# Designing a minibinder for the helix and strand surface of YigI

A phenylalanine sits on a helix of YigI, a bacterial medium/long-chain acyl-CoA thioesterase, with a tyrosine one turn away and a beta strand alongside. This surface is the target for a 93-residue minibinder.

Target sequence: MKTVGASIIKVSAGEVSIRFRFDPDLTQQHGYIHAGIVSTVLDSACGYAAFSLMPDDAAVLTIEFKINLLSPAQGEWFEAIGRVKKPGRNITVTEGELYAHQGDTQKMVASMVGTMMAVYDRDQIHN

Starting binder sequence: DKENERFLKRALKILKSLVKFIGNLPVEFDSPKFRITVDLEEDKDDDIQEIDLTLYNKDDKELMELDYRSKIEDAEEVLEEAMKKIKKVIEQN

The two are predicted to dock like this:
């Protein structure tokens, strides 16, 4: 997230919002935000959303996700919203949406479904 | 009561994770009854972490504001102390 310049801006139970600004260094050859960046921010939003409901001794690991690139990622700034759809002690199902903002308008440019795993080993993963 | 405890533990856990990756934007933690906004700013040249926390009730009335300036290595302990103070105010409301 630091490399992308993304910041968590809002946290509630099972929901996390992440914002980042347009930066030419994040783009592919046509000036749209690269799909890899989109995936990373959505994975982080969903991961933190799952983390927000996990026990204090758990770390979070992404097991799988599917992303749909719905529209070109074009705008002044972007907001990813990750939400828990089904919590569990070990497995949490999440959904994510990425919005592109231009002036006063917004447009959903990507969506994601992700499976997050809680890890309880003291030395394997640290958040 | 238990809902408030889970809210504060959630906020603390995420803030501890964020201490290493501080952005320029304030972070808002929400629950049905309370909202906490947190501004984390780091001065790496001076090894200083500045932390400003503001507690609001559900009607957006400010109940408390805490300001800390500490060494970066002590920031997690400062956040723990801040949550204890916020907990006391929450228990009164």
């Amino acid at each position: 997230m630091k490399t992308v310049g993304a910041s968590i801006i809002k946290v509630s139970a099972g929901e996390v919002s992440i914002r980042f600004r347009f930066d030419p260094d994040l783009t592919q050859q046509h000036g749209y935000i690269h799909a890899g960046i989109v995936s990373t921010v959505l994975d982080s939003a969903c991961g933190y959303a799952a983390f927000s409901l996990m026990p204090d001794d758990a770390a979070v690991l992404t097991i799988e996700f599917k992303i749909n690139l719905l529209s070109p990622a074009q705008g002044e700034w972007f907001e990813a919203i990750g939400r828990v759809k089904k919590p569990g002690r070990n497995i949490t199902v999440t959904e994510g949406e990425l919005y592109a903002h231009q002036g006063d308008t917004q447009k959903m440019v990507a969506s994601m479904v992700g499976t997050m795993m809680a890890v309880y080993d003291r030395d394997q993963i640290h958040n | 009561d238990k809902e408030n405890e889970r809210f504060l533990k959630r906020a603390l856990k995420i803030l501890k994770s964020l201490v290493k990756f501080i952005g320029n934007l304030p972070v808002e933690f929400d629950s049905p009854k309370f909202r906490i906004t947190v501004d984390l700013e780091e001065d790496k040249d001076d090894d200083i972490q500045e932390i400003d926390l503001t507690l609001y009730n559900k009607d957006d009335k400010e109940l408390m504001e805490l300001d800390y300036r500490s060494k970066i290595e002590d920031a997690e302990e400062v956040l723990e102390e801040a949550m204890k103070k916020i907990k006391k105010v929450i228990e009164q409301n």

Every structure here is predicted, and every verdict on binding is computed from those structures rather than measured.

The starting binder uses its first helix and first strand. On the helix, Arg10, Lys13, Ile14 and Ser17 meet a patch around target Tyr48, Phe51 and Ser52. The strand, from Val27 to Asp30, runs beside target Ile8 through Val11.

Each candidate makes two mutations in the current lead, the best binder so far. Residues belong to the binder unless marked as the target's.

## The binder's helix and its neighbours

Problem: Do arginine in place of Lys13 and isoleucine in place of Val27 make a better binder than the starting design?

Solution: No, the predicted binder is poorer. Arg13 keeps lysine's hydrogen bonds to the backbone of target Phe51 and Met54 and adds others to target Pro55 and Ala58. Ile27, however, loses valine's contact with target Ile9. Lost packing may outweigh the extra bonds, though neither mutation is tested alone. The starting design remains the current lead.

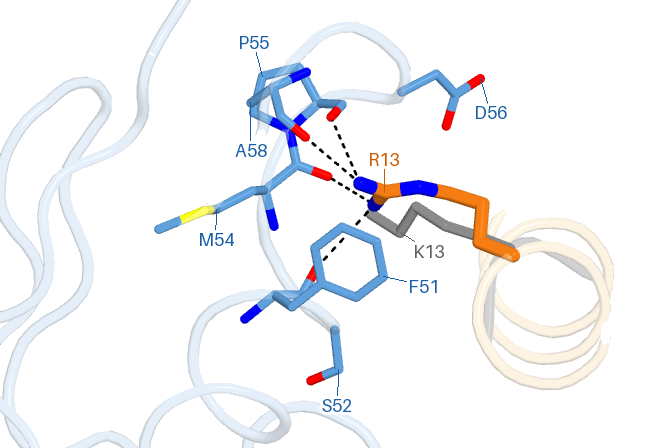
Arginine in place of Lys13 near target Phe51, Met54 and Pro55, with the old side chain gray, the new one orange and target residues blue. Dashes in these pictures mark polar contacts in a single prediction; a bond that most other predictions lack is treated as absent in the text.

Problem: Could proline in place of Arg10 and glycine in place of Lys13 cost the binder some grip?

Solution: Yes, the modelled grip loosens sharply. The original side chains rest against target Ala13, Ser52 and Phe51, whereas this candidate cannot be placed reliably. Proline and glycine both tend to destabilize helices, so the damage may extend beyond the missing side chains.

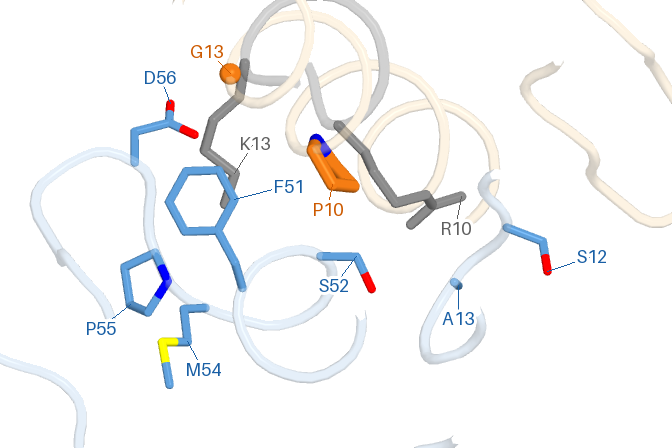
Proline in place of Arg10 and glycine in place of Lys13, near target Ala13, Phe51 and Ser52.

Problem: Do alanine in place of Arg10 and glutamate in place of Leu18 compromise recognition of the target?

Solution: Yes, predicted recognition suffers. Ala10 still touches target Ser52 but no longer reaches target Ala13. Glu18 lies against target Ile8 as leucine did, and a charge is probably a poor partner for that greasy side chain.

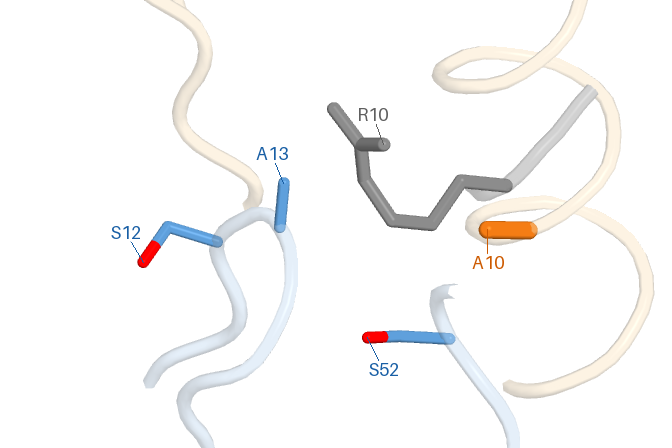
Alanine in place of Arg10, near target Ser12, Ala13 and Ser52.

Problem: Is it true that proline in place of Ser17 and glycine in place of Pro32 weaken binding?

Solution: Yes, computed binding is far weaker. Ser17 hydrogen-bonds to target Tyr48, while Pro17 only grazes target Phe51. Leu18 and Val27 also lose contact with target Ile8. Position 32 has no consistent target contact either way, making a proline-distorted helix the likelier cause.

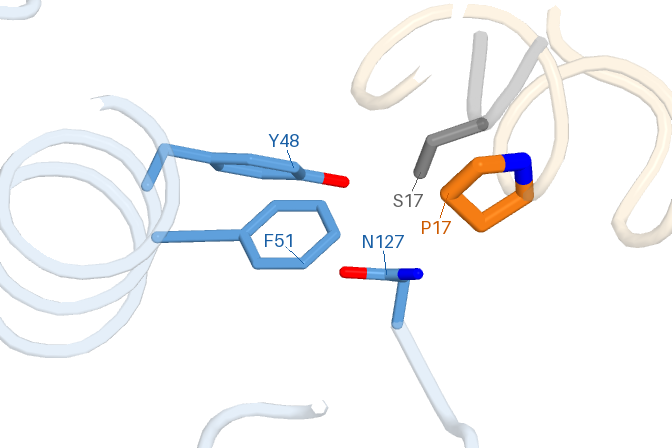
Proline in place of Ser17, near target Tyr48 and Phe51.

## Where the binder's strand and helix meet the target

Problem: Could glycine in place of Lys9 and tyrosine in place of Phe29 give a tighter hold?

Solution: No, the predicted hold is much looser. Lys9 only brushes target Asp56, but Phe29 sits against target Val11. With both mutations the binder docks differently, and Tyr29 meets target Leu53 and Pro87. The added hydroxyl may fit poorly at the original site, or glycine may weaken the helix.

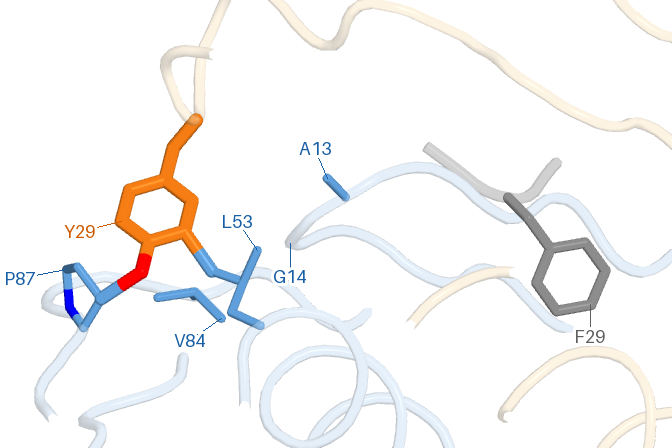
Tyrosine in place of Phe29 near target Leu53 and Pro87, with the old binder overlaid on the new pose.

Problem: With phenylalanine in place of Glu28 and glutamate in place of Phe29, does the binder attach better?

Solution: No, it is expected to attach less well. The binder shifts, losing Glu28's backbone hydrogen bonds to target Ile9 and Val11 along with Phe29's packing. Neighbouring side chains on a strand point opposite ways, so this swap probably puts a charge where the ring belongs.

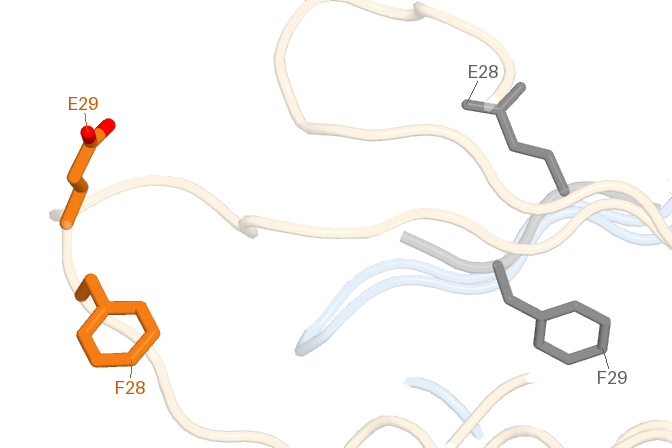
Phenylalanine in place of Glu28 and glutamate in place of Phe29, with the old binder overlaid on the new pose and no target residue close enough to draw.

Problem: Do methionine in place of Lys13 and tyrosine in place of Asp30 make a better binder?

Solution: No, the modelled binder is poorer. Met13 still leans on target Phe51, but its side chain cannot donate lysine's hydrogen bonds to the target backbone. Tyr30 trades a salt bridge with target Lys10 for packing against it. Either lost polar interaction could matter.

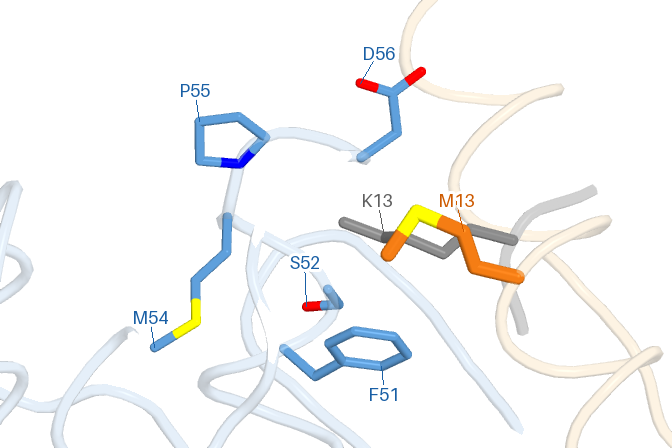
Methionine in place of Lys13, near target Phe51, Met54 and Asp56.

Problem: Could isoleucine in place of Lys13 and glycine in place of Lys44 cost some grip?

Solution: Yes, the predicted grip loosens greatly, and no dependable bound arrangement emerges. Removing Lys44 should ease repulsion from target Lys2, so suspicion falls more on Ile13, whose branched, nonpolar side chain cannot reproduce lysine's hydrogen bonds.

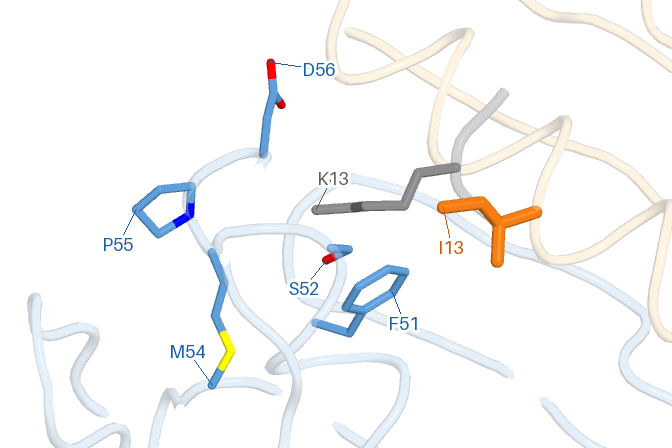
Isoleucine in place of Lys13, near target Phe51 and Met54.

Problem: Do alanine in place of Ile14 and arginine in place of Phe29 compromise recognition?

Solution: Yes, computed recognition is compromised. In the current lead, Ile14 nestles against target Val11, Phe51 and Ser52, and Phe29 shares that valine. Here the binder sits differently and neither replacement keeps a stable contact. Shrinking one residue and charging the other probably dismantles a small hydrophobic cluster.

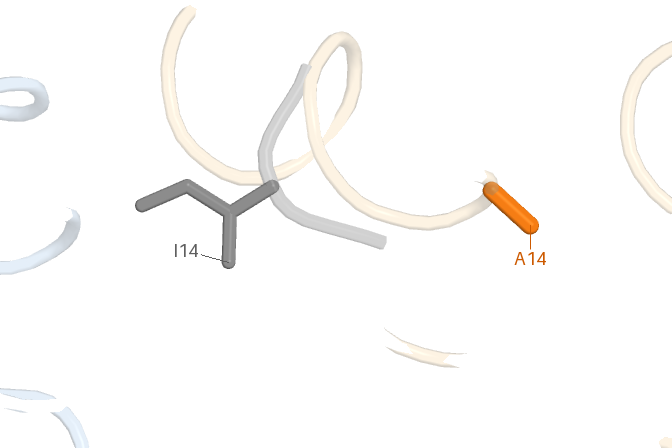
Alanine in place of Ile14, with the old binder overlaid on the new pose and no target residue near enough to show.

Problem: Is it true that methionine in place of Ile14 and glutamate in place of Phe29 weaken binding?

Solution: Yes, predicted binding is weaker. The binder again moves, and both positions part from target Val11. Methionine keeps position 14 hydrophobic, but that is apparently not enough with a carboxylate at position 29.

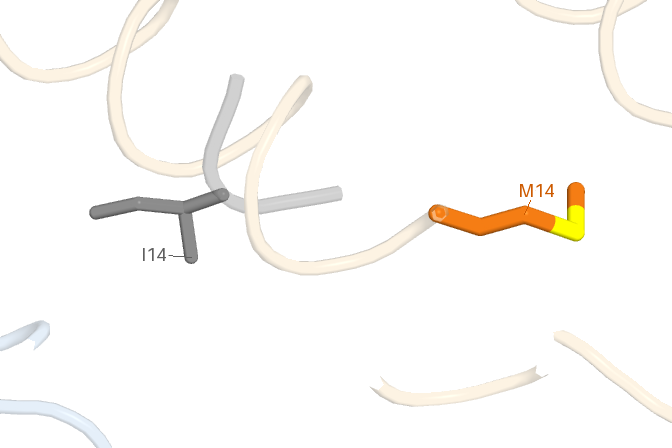
Methionine in place of Ile14, with the old binder overlaid on the new pose and no target residue within drawing range.

## The rim of the interface

Problem: Could arginine in place of Lys9 and phenylalanine in place of Asp30 give a tighter hold?

Solution: Yes, the predicted hold is tighter, and this candidate becomes the current lead. Where Lys9 hardly reaches target Asp56, Arg9 rests against it and forms a salt bridge. Phe30 gives up the salt bridge to target Lys10 and packs against it instead, plausibly along its hydrocarbon stem, while keeping the backbone bond to target Val11. Either mutation could drive the gain, although a bridge from position 9 also appears in three poorer candidates and so is no guarantee.

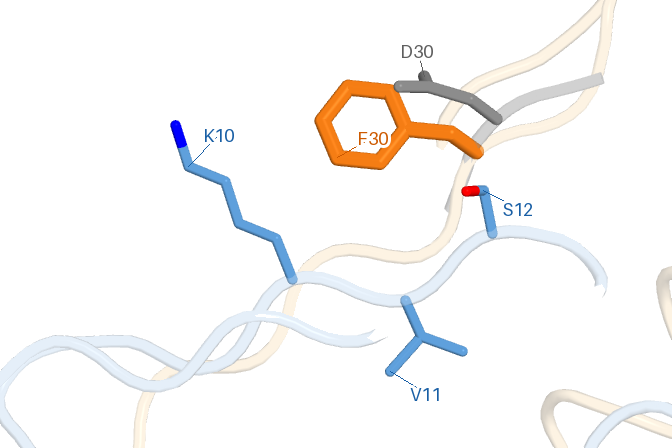
Phenylalanine in place of Asp30, near target Lys10, Val11 and Ser12.

Problem: With glutamate in place of Phe21 and glutamate in place of Lys44, does the binder attach better?

Solution: Yes, it is expected to attach better, and both mutations join Arg9 and Phe30 in the current lead. Direct contacts explain little: position 21 only skims target Tyr48 before and after, Glu21 also grazes target Met1, and position 44 has no lasting partner in either design. The gain may come from the binder's loop, where Gly23 and Leu25 form new backbone hydrogen bonds to target Ser7.

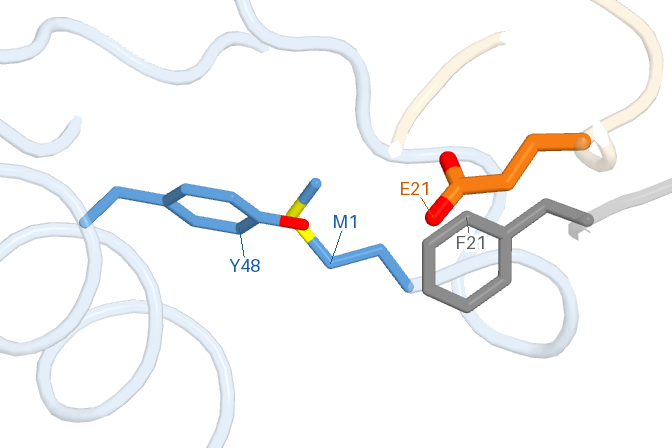
Glutamate in place of Phe21, near target Met1 and Tyr48.

## The binder's loop and the patch around target Val11

Problem: Do alanine in place of Ser17 and isoleucine in place of Pro26 make a better binder?

Solution: No, the two are predicted to be on par, so the current lead stays. Ala17 loses the hydrogen bond to target Tyr48. Ile26, which has the backbone NH that proline lacks, pairs with the backbone of target Ser7 and Ile9, while the bonds from Gly23 and Leu25 disappear. Gains and losses seem to cancel.

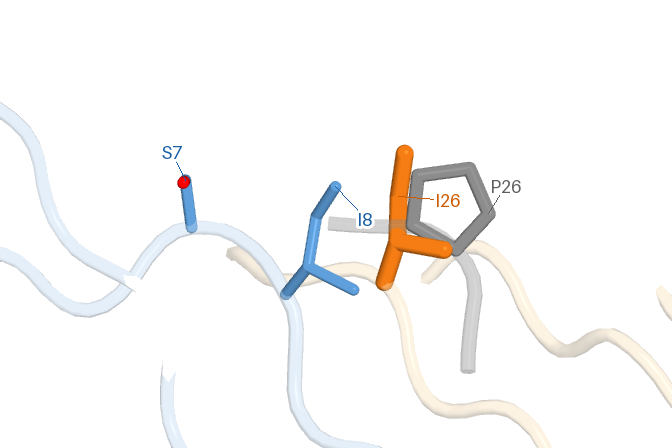
Isoleucine in place of Pro26, near target Ser7 and Ile8.

Problem: Could phenylalanine in place of Ile14 and arginine in place of Phe29 cost some grip?

Solution: Yes, the computed grip is far looser. Both original residues touch target Val11, and without them the binder has no convincing placement. A bulky ring at 14 may crowd the cluster, and a charge at 29 probably suits it poorly.

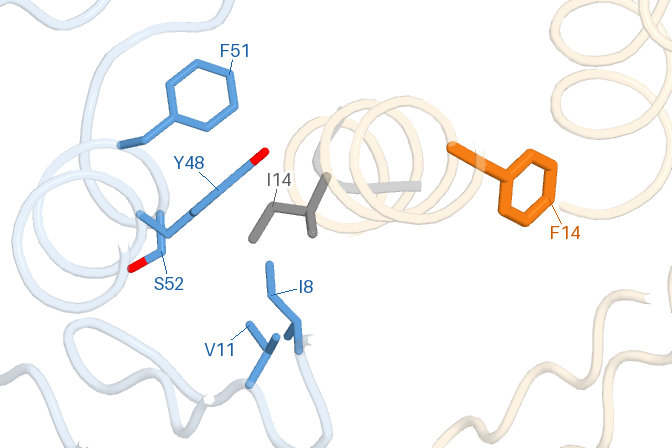
Phenylalanine in place of Ile14 near target Val11, Tyr48 and Phe51, with the candidate overlaid on the earlier design's pose.

Problem: Do isoleucine in place of Leu25 and histidine in place of Phe29 compromise recognition?

Solution: Yes, predicted recognition is badly compromised. In the current lead, Leu25 lies against target Ser7 and Ile9, and Phe29 against target Val11. The new complex is too uncertain to read contacts from, but histidine's smaller, more polar ring and isoleucine's different branching could each contribute.

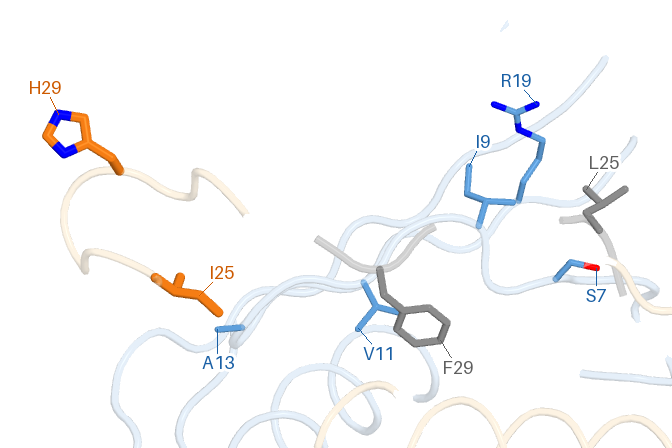
Isoleucine in place of Leu25 and histidine in place of Phe29 near target Ser7, Ile9 and Val11, with the candidate overlaid on the earlier design's pose.

Problem: Is it true that isoleucine in place of Pro26 and tyrosine in place of Phe30 weaken binding?

Solution: No, modelled binding is comparable, and the current lead is kept. Ile26 again pairs with the target strand as the loop's other bonds to target Ser7 vanish. Tyr30 rests on target Lys10 as phenylalanine does. That tolerance suggests methionine was the liability in the earlier Met13 and Tyr30 pair.

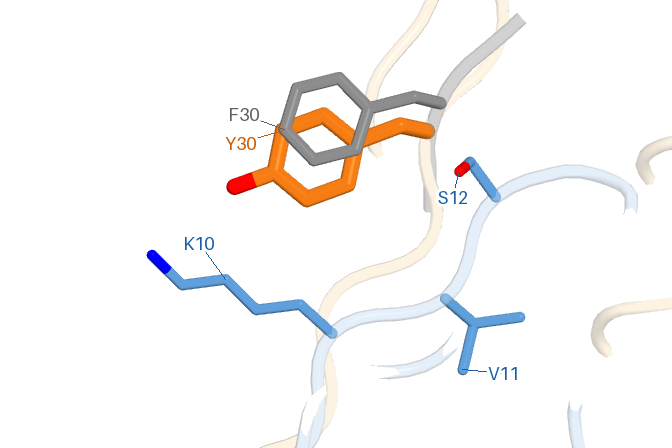
Tyrosine in place of Phe30, near target Lys10, Val11 and Ser12.

Problem: Could valine in place of Ile14 and valine in place of Pro26 give a tighter hold?

Solution: No, the predicted hold stays similar, and neither mutation is carried forward. Val14 touches target Tyr48 instead of target Val11 and Phe51. Val26 gains a backbone bond to target Ile9, and Glu21 hydrogen-bonds to target Tyr48, perhaps offsetting that lost packing and the loop's lost bonds to target Ser7.

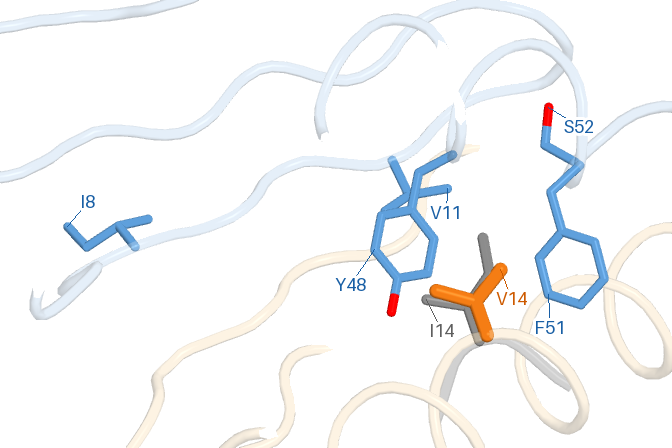
Valine in place of Ile14, near target Val11, Tyr48 and Phe51.

Problem: With serine in place of Glu28 and leucine in place of Phe29, does the binder attach better?

Solution: No, it is expected to attach far less well. Ser28 keeps the backbone bonds to target Ile9 and Val11, and Leu29 still touches that valine. The loop loses its bonds to target Ser7, but so do candidates that come out level, so the contacts do not explain so large a drop. Leucine may fill the space less completely than a ring.

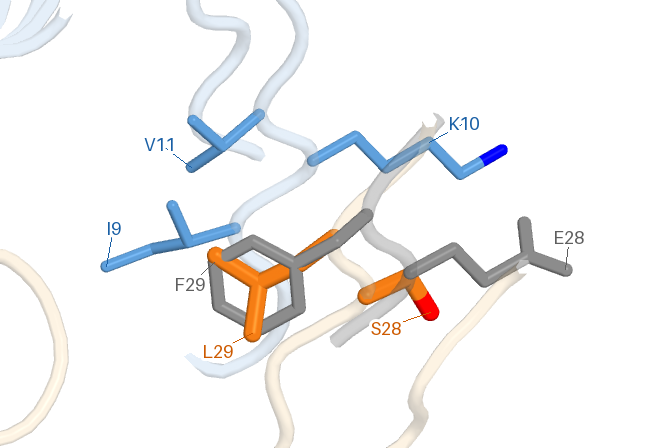
Serine in place of Glu28 and leucine in place of Phe29, near target Ile9, Lys10 and Val11.

## The whole interface

The best design overall has arginine in place of Lys9, glutamate in place of Phe21, phenylalanine in place of Asp30 and glutamate in place of Lys44. It is predicted to bind far better than the starting design, with a confidently modelled interface.

Final binder sequence: DKENERFLRRALKILKSLVKEIGNLPVEFFSPKFRITVDLEEDEDDDIQEIDLTLYNKDDKELMELDYRSKIEDAEEVLEEAMKKIKKVIEQN

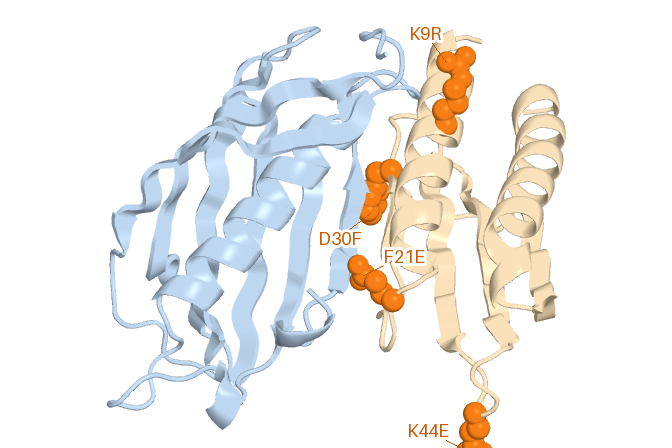
The final complex, with the target pale blue, the binder pale orange and the side chains that differ from the start as orange spheres.

The predictions favor a binder that pairs a strand with the target's strand and lays a helix against target Tyr48, Phe51 and Ser52. Backbone bonds from positions 28 and 30 to target Ile9 and Val11 align the strands, while Leu18, Leu25 and Val27 give hydrophobic cover to target Ile8 and Ile9. At the centre, Ile14 and Phe29 share target Val11. Every candidate that replaces Phe29 fares worse, although each carries a second mutation. Position 14 appears to suit a branched hydrophobic residue, with valine tolerated in one pairing.

On the helix, the predictions favor a long arginine at 10 and a lysine at 13, both donating hydrogen bonds to the target backbone, and a small residue at 17 beside target Tyr48. At the rim they favor an aromatic ring at 30 against target Lys10. Arg9, Glu21 and Glu44 arrive in improved candidates, but none is among the final model's firm contacts, so their individual roles are uncertain.

The changes to avoid, on this computed evidence, are proline or glycine in the binding helix, charge at the hydrophobic positions 18 and 29, and even conservative-looking substitutes for Lys13 or Phe29.